The starting design was a 123-residue nanobody set against an Actinomycetes addiction module toxin of the RelE/StbE family. All structures and changes in binding described here were predicted by computation, and none was confirmed by experiment.

Target: MQLTRVFRTNQFKRDAKALFKKHYDASKLAQAIEALLEQNRTELRTRYRDHALKGNWQGYREIHVEADWLVIYRIERDELLLVLSRTGSHDDLF

Starting nanobody: QVQLQESGGGLVQAGGSLRLSCTTSGRTSSIERVSWFRQAPGEEREFVGAILVINGNTYYADSVKGRFTISRDNAKNTFYLQMNSLKTEDTAVYYCAALADTPDNGNVLKYYWGQGTQVTVSS

Here is the predicted structure of the unmutated complex.
Amino acid sequence: MQLTRVFRTNQFKRDAKALFKKHYDASKLAQAIEALLEQNRTELRTRYRDHALKGNWQGYREIHVEADWLVIYRIERDELLLVLSRTGSHDDLF
Amino acid sequence: QVQLQESGGGLVQAGGSLRLSCTTSGRTSSIERVSWFRQAPGEEREFVGAILVINGNTYYADSVKGRFTISRDNAKNTFYLQMNSLKTEDTAVYYCAALADTPDNGNVLKYYWGQGTQVTVSS
């Protein structure tokens, strides 16, 4: 199943801008988002360590762009929509 | 709205090279990423590579890394896929796609697709 649209929350856009000011590689984030759009479950599980979140983030998932670079997301399956909620280090997000 | 049209496909011998073009029109300033995909008959569509508009950085699928290069000509609203060292398994219809914002919401991005161009690599 390939998703057709991306919704970036305002907080996600602020998070990403802050990371890019710190010279994080925008192409690595773009590549991770592409993997999310393709929904290749093997690649997400192995390369990006995709997993469900719990507690306050119930219903959301996260991937690791790098060891301490997370993306928190949710899928609206009826709309084939990727919702990007947050990105950043573990300490910044939790 | 963004429209995309691929061109440059054709027949090439294994080991050869071919350059595809993706000409964009419409709301081209809204494009954040141009990607290339390919699809062989009976197979699922496969990501090939992409270029980020903001900084020109590129990234590629492992199967084509080192052989394919994506570039851009800003003056012509055109993106290129240079394919070198072609193999018979590169035979497919190649598509370009743009991830671009929508006119009604700056938070939503949508894929816009070209029609595709056939590449056939003969042994």
């Amino acid at each position: 199943m390939q998703l057709t649209r991306v919704f970036r929350t305002n907080q996600f856009k602020r998070d990403a801008k802050a990371l890019f000011k710190k010279h994080y590689d925008a192409s690595k984030l773009a590549q991770a988002i592409e993997a999310l759009l393709e929904q290749n479950r093997t690649e997400l599980r192995t390369r990006y360590r995709d997993h469900a979140l719990k507690g306050n983030w119930q219903g959301y998932r996260e991937i690791h762009v790098e060891a301490d670079w997370l993306v928190i997301y949710r899928i609206e399956r009826d709309e084939l929509l990727l919702v990007l909620s947050r990105t950043g280090s573990h300490d910044d997000l939790f | 709205q963004v429209q995309l049209q691929e061109s440059g496909g054709g027949l090439v011998q294994a080991g050869g090279s071919l350059r595809l073009s993706c000409t964009t029109s419409g709301r081209t300033s809204s494009i954040e990423r141009v990607s290339w995909f390919r699809q062989a008959p009976g197979e699922e569509r496969e990501f090939v590579g992409a270029i980020l508009v903001i900084n020109g950085n590129t990234y590629y699928a492992d199967s084509v890394k080192g052989r394919f290069t994506i570039s851009r000509d800003n003056a012509k609203n055109t993106f290129y896929l240079q394919m070198n060292s072609l193999k018979t398994e590169d035979t497919a219809v190649y598509y370009c796609a743009a991830l671009a914002d929508t006119p009604d919401n700056g938070n939503v991005l949508k894929y816009y697709w070209g029609q595709g161009t056939q590449v056939t690599v003969s042994s």

With each chain numbered sequentially, the binder's CDR3 ran alongside a target strand, where N107, L109 and Y111 paired backbone to backbone with target R8, V6 and T4. Binder R33, F47, L52 and Y59 covered the target helix spanning S27 to E38. Binder E32 formed a salt bridge with target R8, and framework R45 hydrogen-bonded to target Q2.

## Variant 1: Y59G

The Y59G variant was predicted to bind far less strongly than the starting design. This CDR2 tyrosine had rested on target A30 and Q31, and with glycine the nanobody could not be placed reliably. Losing that cover over the helix was the likely cost.

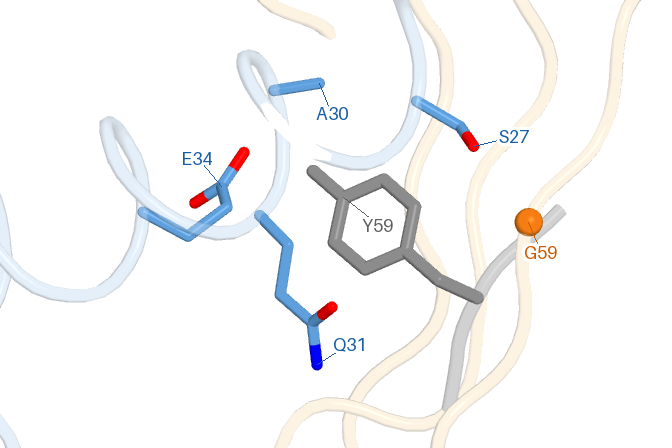
Y59G near target S27, A30, Q31 and E34, with the old side chain gray, the new residue orange and the target's residues blue. These views use one predicted model apiece and draw its polar contacts as dashes; some don't hold up in repeat predictions, and the text doesn't count them.

## Variant 2: Y111W

With Y111W included, the binder was expected to fall far short of the starting design. Besides pairing with the strand, the tyrosine had hydrogen-bonded to target E34 and leaned on L37. Tryptophan gave no dependable model of the complex, perhaps because it is bulkier and lacks the hydroxyl.

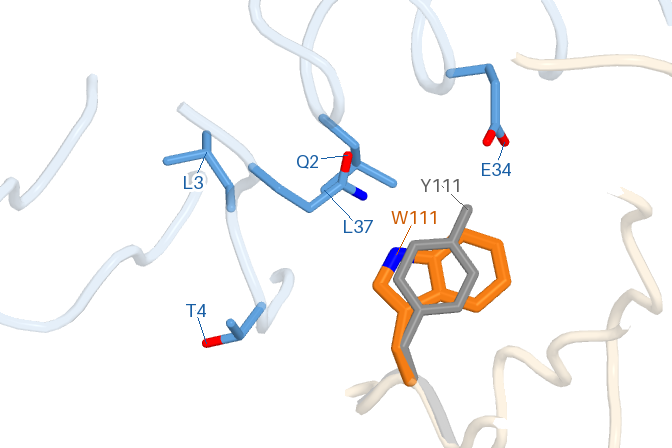
Y111W near target T4, E34 and L37.

## Variant 3: R33H and N107Q

Modelling R33H with N107Q suggested poorer binding than the starting design's. In CDR1, R33 had bonded to the backbone of target A30 and formed a salt bridge with E34, whereas histidine only grazed A30. Glutamine kept the contacts of binder N107, so suspicion fell on the histidine, although the mutations were not separated. Binder Y111 also lost its pairing with target T4.

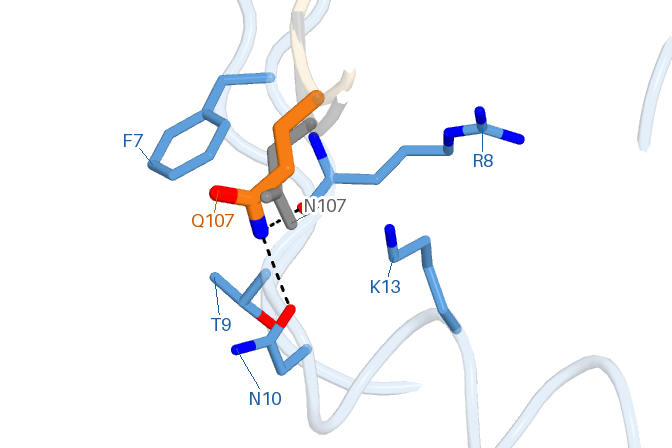
N107Q near target F7, R8 and N10.

## Variant 4: N107G

Predicted binding after N107G was far worse than that of the starting design. The asparagine had lain against target F7 and hydrogen-bonded to N10 and the R8 backbone, while glycine merely brushed V6 and F7. Even the main-chain pairing disappeared, suggesting that the side chain held this part of CDR3 in register.

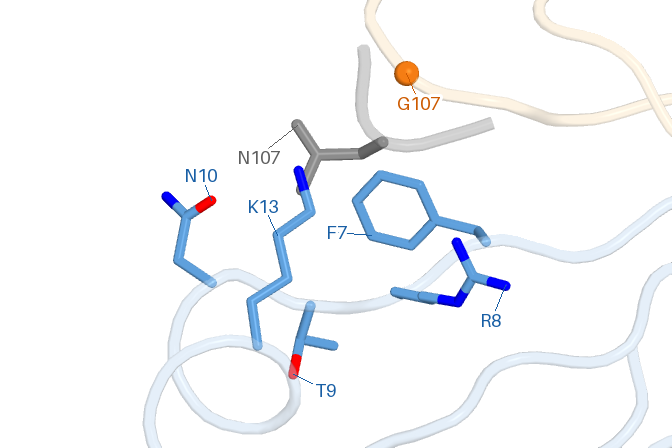
N107G near target F7, R8 and N10.

## Variant 5: Y111R

The Y111R variant was computed to bind more strongly than the starting design and became the best design so far. Arginine preserved the contacts with target T4 and L37, and replaced the hydrogen bond to E34 with salt bridges to E34 and E38. A long, positive side chain apparently suited this acidic face of the helix. Binder F37 and L99 also settled against target E38 and L37, respectively.

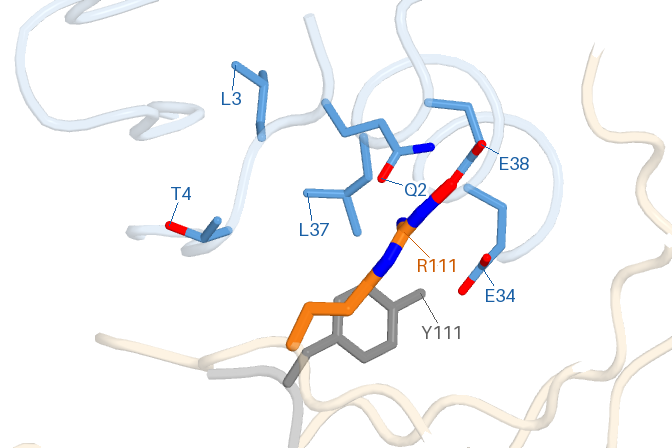
Y111R near target T4, E34, L37 and E38.

## Variant 6: L99I and R111S

Carrying L99I and R111S, the binder was expected to underperform the best design so far. Serine still paired with target T4 but gave up the salt bridges and the contact with L37, which isoleucine also scarcely reached. Either the lost charge or the looser packing could have been responsible.

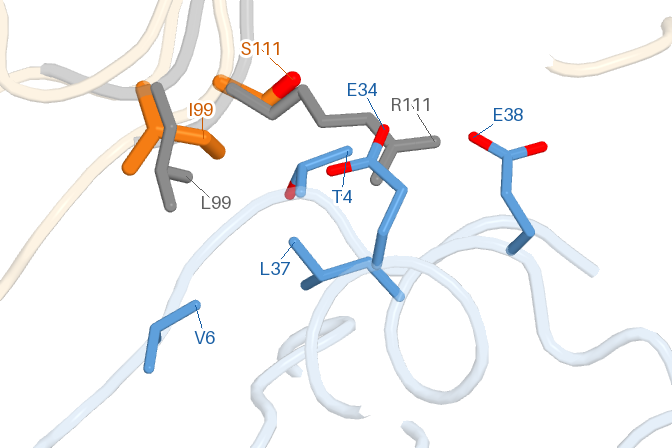
R111S and L99I near target T4, E34, L37 and E38.

## Variant 7: G106P

Calculations on G106P suggested better binding than the best design so far, and the proline was kept. It gave up a backbone hydrogen bond to target K13 and only skimmed R8 and K13, so the contacts did not explain the gain. Proline may have stiffened CDR3 just ahead of the paired segment.

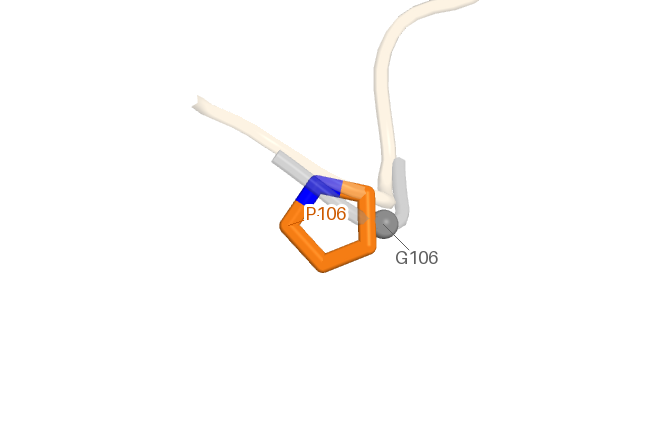
G106P, with no target residue close enough to be drawn.

## Variant 8: R33G

After R33G, modelled binding was worse than that of the best design so far. Glycine lost the arginine's hold on target A30 and E34. The effect seemed to spread into CDR3, where L99 left target L37 and N107 lost its bonds to target R8.

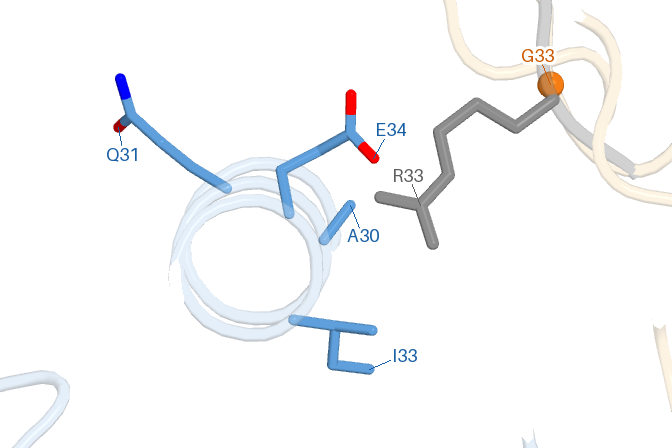
R33G near target A30, Q31 and E34.

## Variant 9: Y59R

The Y59R variant was predicted to bind far more weakly than the best design so far. Tyrosine had covered target S27, A30 and Q31. Arginine hydrogen-bonded to Q31 but left A30 and brought its charge close to target K28 and R47, which probably repelled it.

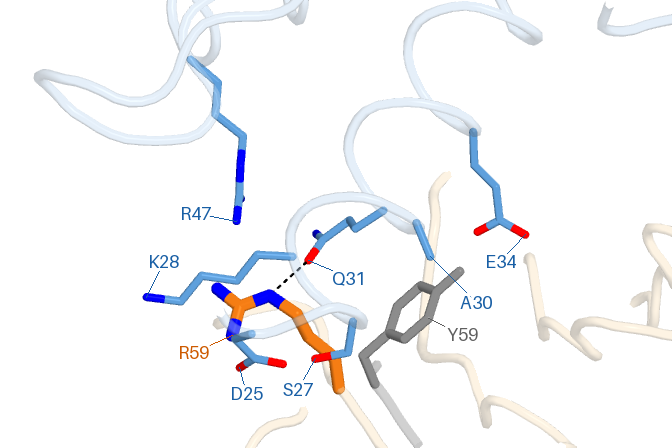
Y59R near target S27, K28, A30, Q31 and R47.

## Variant 10: R111W

With R111W in place, the binder was expected to trail the best design so far by a wide margin. Tryptophan lay against target T4 and L37 but lost the salt bridges to E34 and E38 and the bonds to the L3 and T4 backbone. Hydrophobic bulk seemed a poor substitute for these polar interactions.

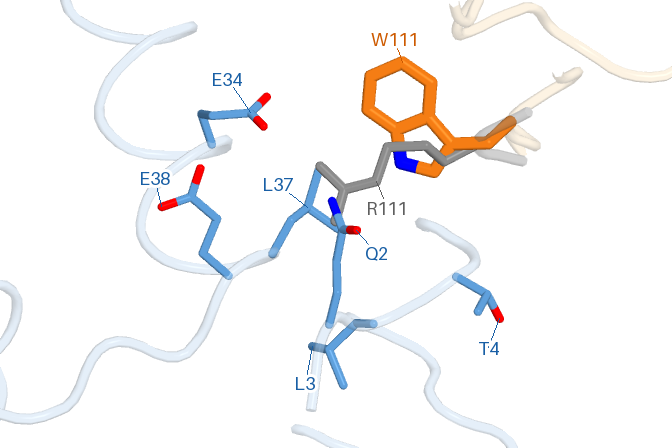
R111W near target L3, T4, E34, L37 and E38.

## Variant 11: D104Y

Modelling D104Y suggested binding unchanged from the best design so far, and it was not kept. Neither residue at this CDR3 position engaged the target consistently, which probably explained the tolerance. Binder Y59 slipped off target S27 without evident cost.

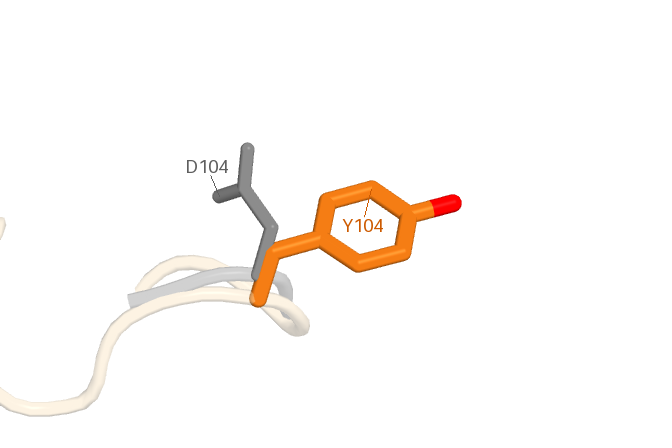
D104Y, with no target residue near enough to be shown.

## Variant 12: R33N, Y59P, L99M and N107W

Computed binding after R33N, Y59P, L99M and N107W was far worse than that of the best design so far. The replaced residues had gripped both the target's helix and its strand, and no reliable arrangement emerged without them. No single mutation could be blamed.

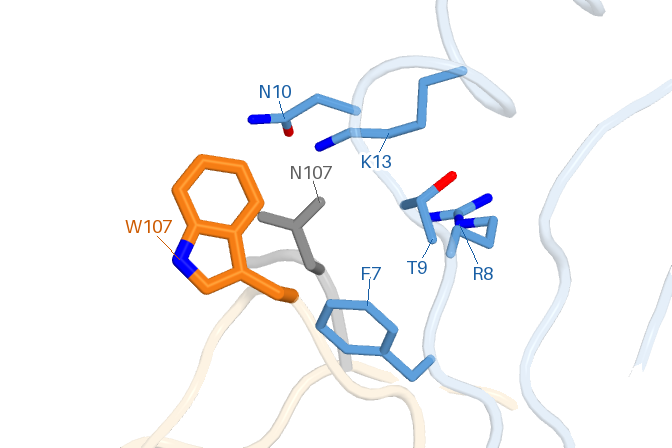
N107W laid onto the earlier design's pose, near target F7, R8 and N10.

## Variant 13: N57S and V108Y

The variant with N57S and V108Y was predicted to bind more strongly than the best design so far, and both were carried forward. Valine had contacted only target F7, while tyrosine reached L81 as well. The serine in CDR2 gained just a glancing contact with target S27. Broader hydrophobic coverage was the more plausible explanation, though neither mutation was tried alone.

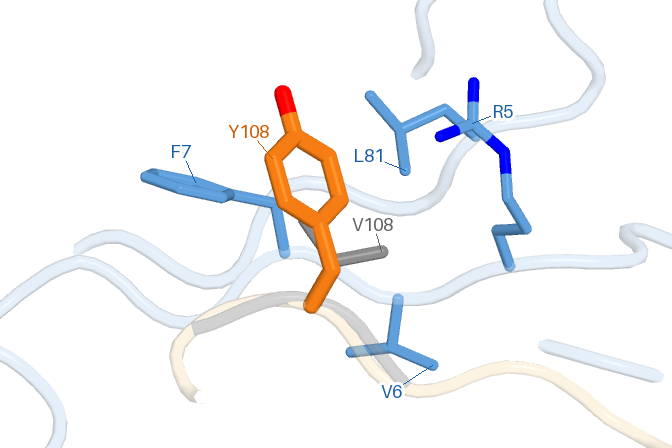
V108Y near target R5, F7 and L81.

## Variant 14: R33T, S57G, D101T and K110I

With R33T, S57G, D101T and K110I together, the binder was expected to outbind the best design so far, and all four were kept. The contacts did not account for this. Binder T33 let go of target A30 and E34, and binder R111 lost target T4 and L37 while keeping its salt bridges. Binder G57 and T101 only brushed target S27 and R8, respectively.

Like the lysine before it, binder I110 lay against target R5. Removing a positive charge beside that arginine may have helped, but this was not isolated.

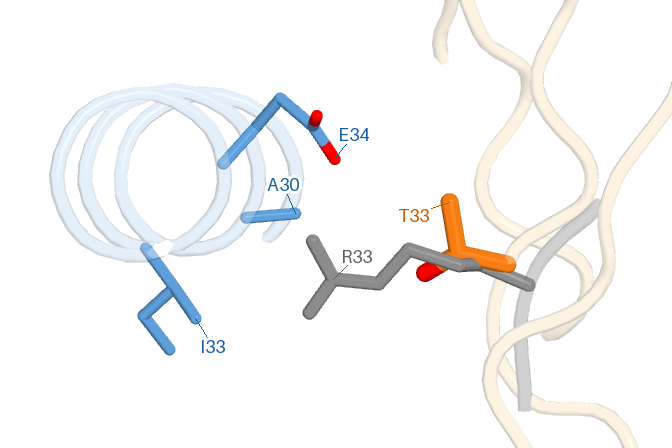
R33T near target A30, I33 and E34.

## Variant 15: E32N, N107S, Y108P and R111K

Calculations on E32N, N107S, Y108P and R111K suggested much poorer binding than the best design so far. Lysine maintained the salt bridges to target E34 and E38 and regained the T4 pairing. However, binder N32 lost the bridge to target R8, S107 made no lasting contact, and P108 left target F7 and L81. These combined losses along the strand probably dominated.

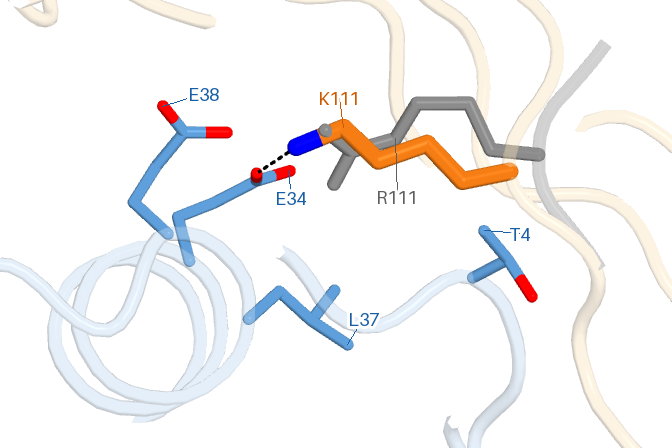
R111K near target T4, E34, L37 and E38.

## Variant 16: T101V

Predicted binding after T101V was on par with that of the best design so far, so threonine stayed. Both similarly sized side chains only grazed target R8, and the hydroxyl appeared to matter little.

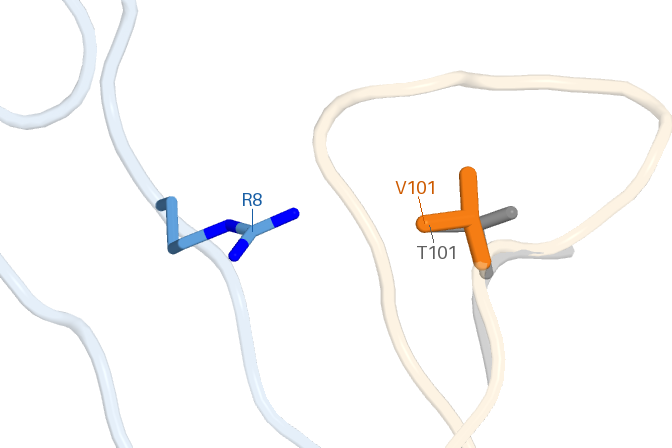
T101V near target R8.

## Variant 17: S35H, Y59T, T101Q and L109F

The variant with S35H, Y59T, T101Q and L109F was computed to bind about as strongly as the best design so far and was not adopted. Histidine gained a hydrogen bond to target E34. Threonine left target A30 but touched S27 and hydrogen-bonded to Q31, while glutamine made no stable contact. Phenylalanine kept the backbone pairing with target V6 and the contact with R8, but no longer packed against V6.

Framework R45 also gained a salt bridge to target E38, while binder L52 left target A30. Gains and losses may have cancelled.

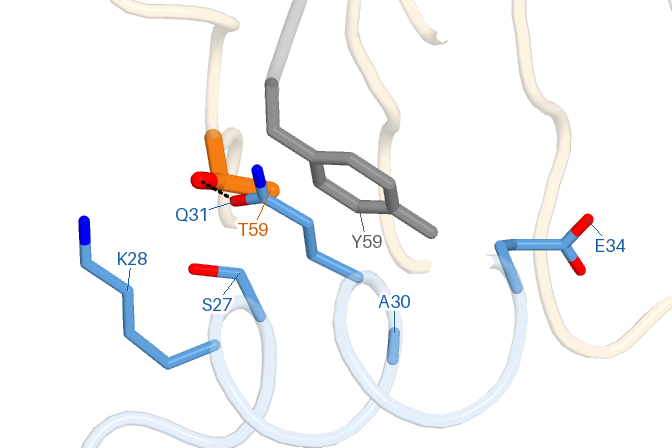
Y59T near target S27, A30 and Q31.

## Variant 18: T101E

With T101E included, the binder was expected to track the best design so far closely, and the mutation was left out. Glutamate turned a faint contact with target R8 into a salt bridge. It may have added little because binder E32 already paired with that arginine.

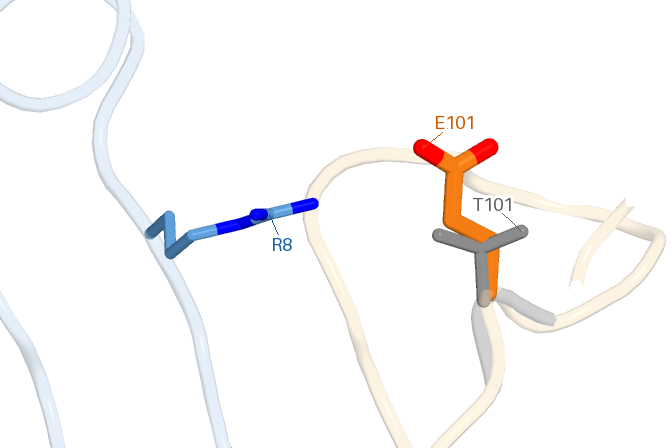
T101E near target R8.

## Variant 19: I110Q

Modelling I110Q suggested no real change in binding from the best design so far, and isoleucine remained. Glutamine traded the packing against target R5 for light contact with T4 and R5, implying that close hydrophobic contact was not essential here.

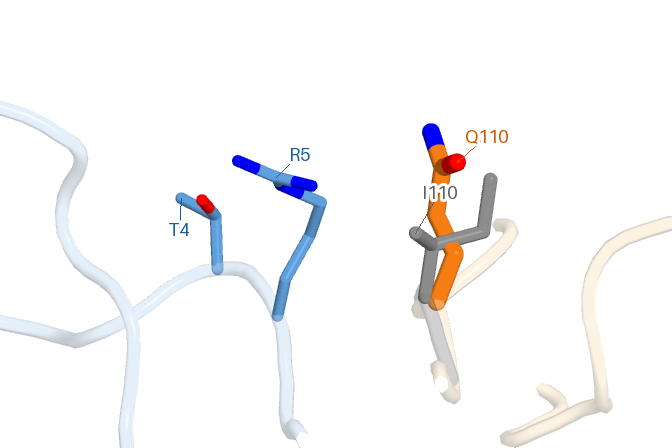
I110Q near target T4 and R5.

## The final design

The best design overall was variant 14, predicted to bind far better than the start, with a confidently modelled interface. Relative to the starting sequence it carried R33T, N57G, D101T, G106P, V108Y, K110I and Y111R.

Final nanobody: QVQLQESGGGLVQAGGSLRLSCTTSGRTSSIETVSWFRQAPGEEREFVGAILVINGGTYYADSVKGRFTISRDNAKNTFYLQMNSLKTEDTAVYYCAALATTPDNPNYLIRYWGQGTQVTVSS

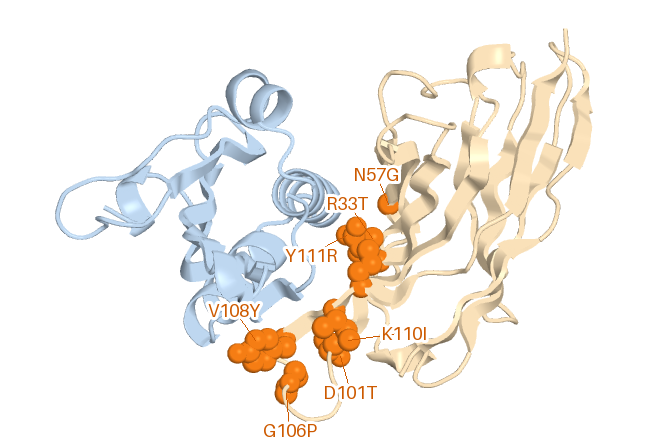
The whole final complex, with the target pale blue, the binder pale orange and side chains that differ from the start as orange spheres.

## What this target wants from a binder

The predictions favored a CDR3 paired with the target strand at V6 and R8, through binder L109 and N107, with proline just before it at 106. Position 107 appeared to need an amide side chain that could bond to target N10 and the R8 backbone. The best design also set tyrosine at 108 over target F7 and L81, an uncharged residue at 110 beside target R5, and glutamate at 32 against target R8, although their separate contributions were not established.

Along the helix, the predictions favored arginine at binder 111, facing target E34 and E38, and packing from binder F47, L52 and Y59. Threonine was tolerated at 59 and at 33, in each case alongside other mutations, while binder positions 101 and 104 were indifferent to the single mutations tried. The choices to avoid were glycine at 33, 59 or 107, tryptophan at 111, and arginine at 59, close to target K28 and R47.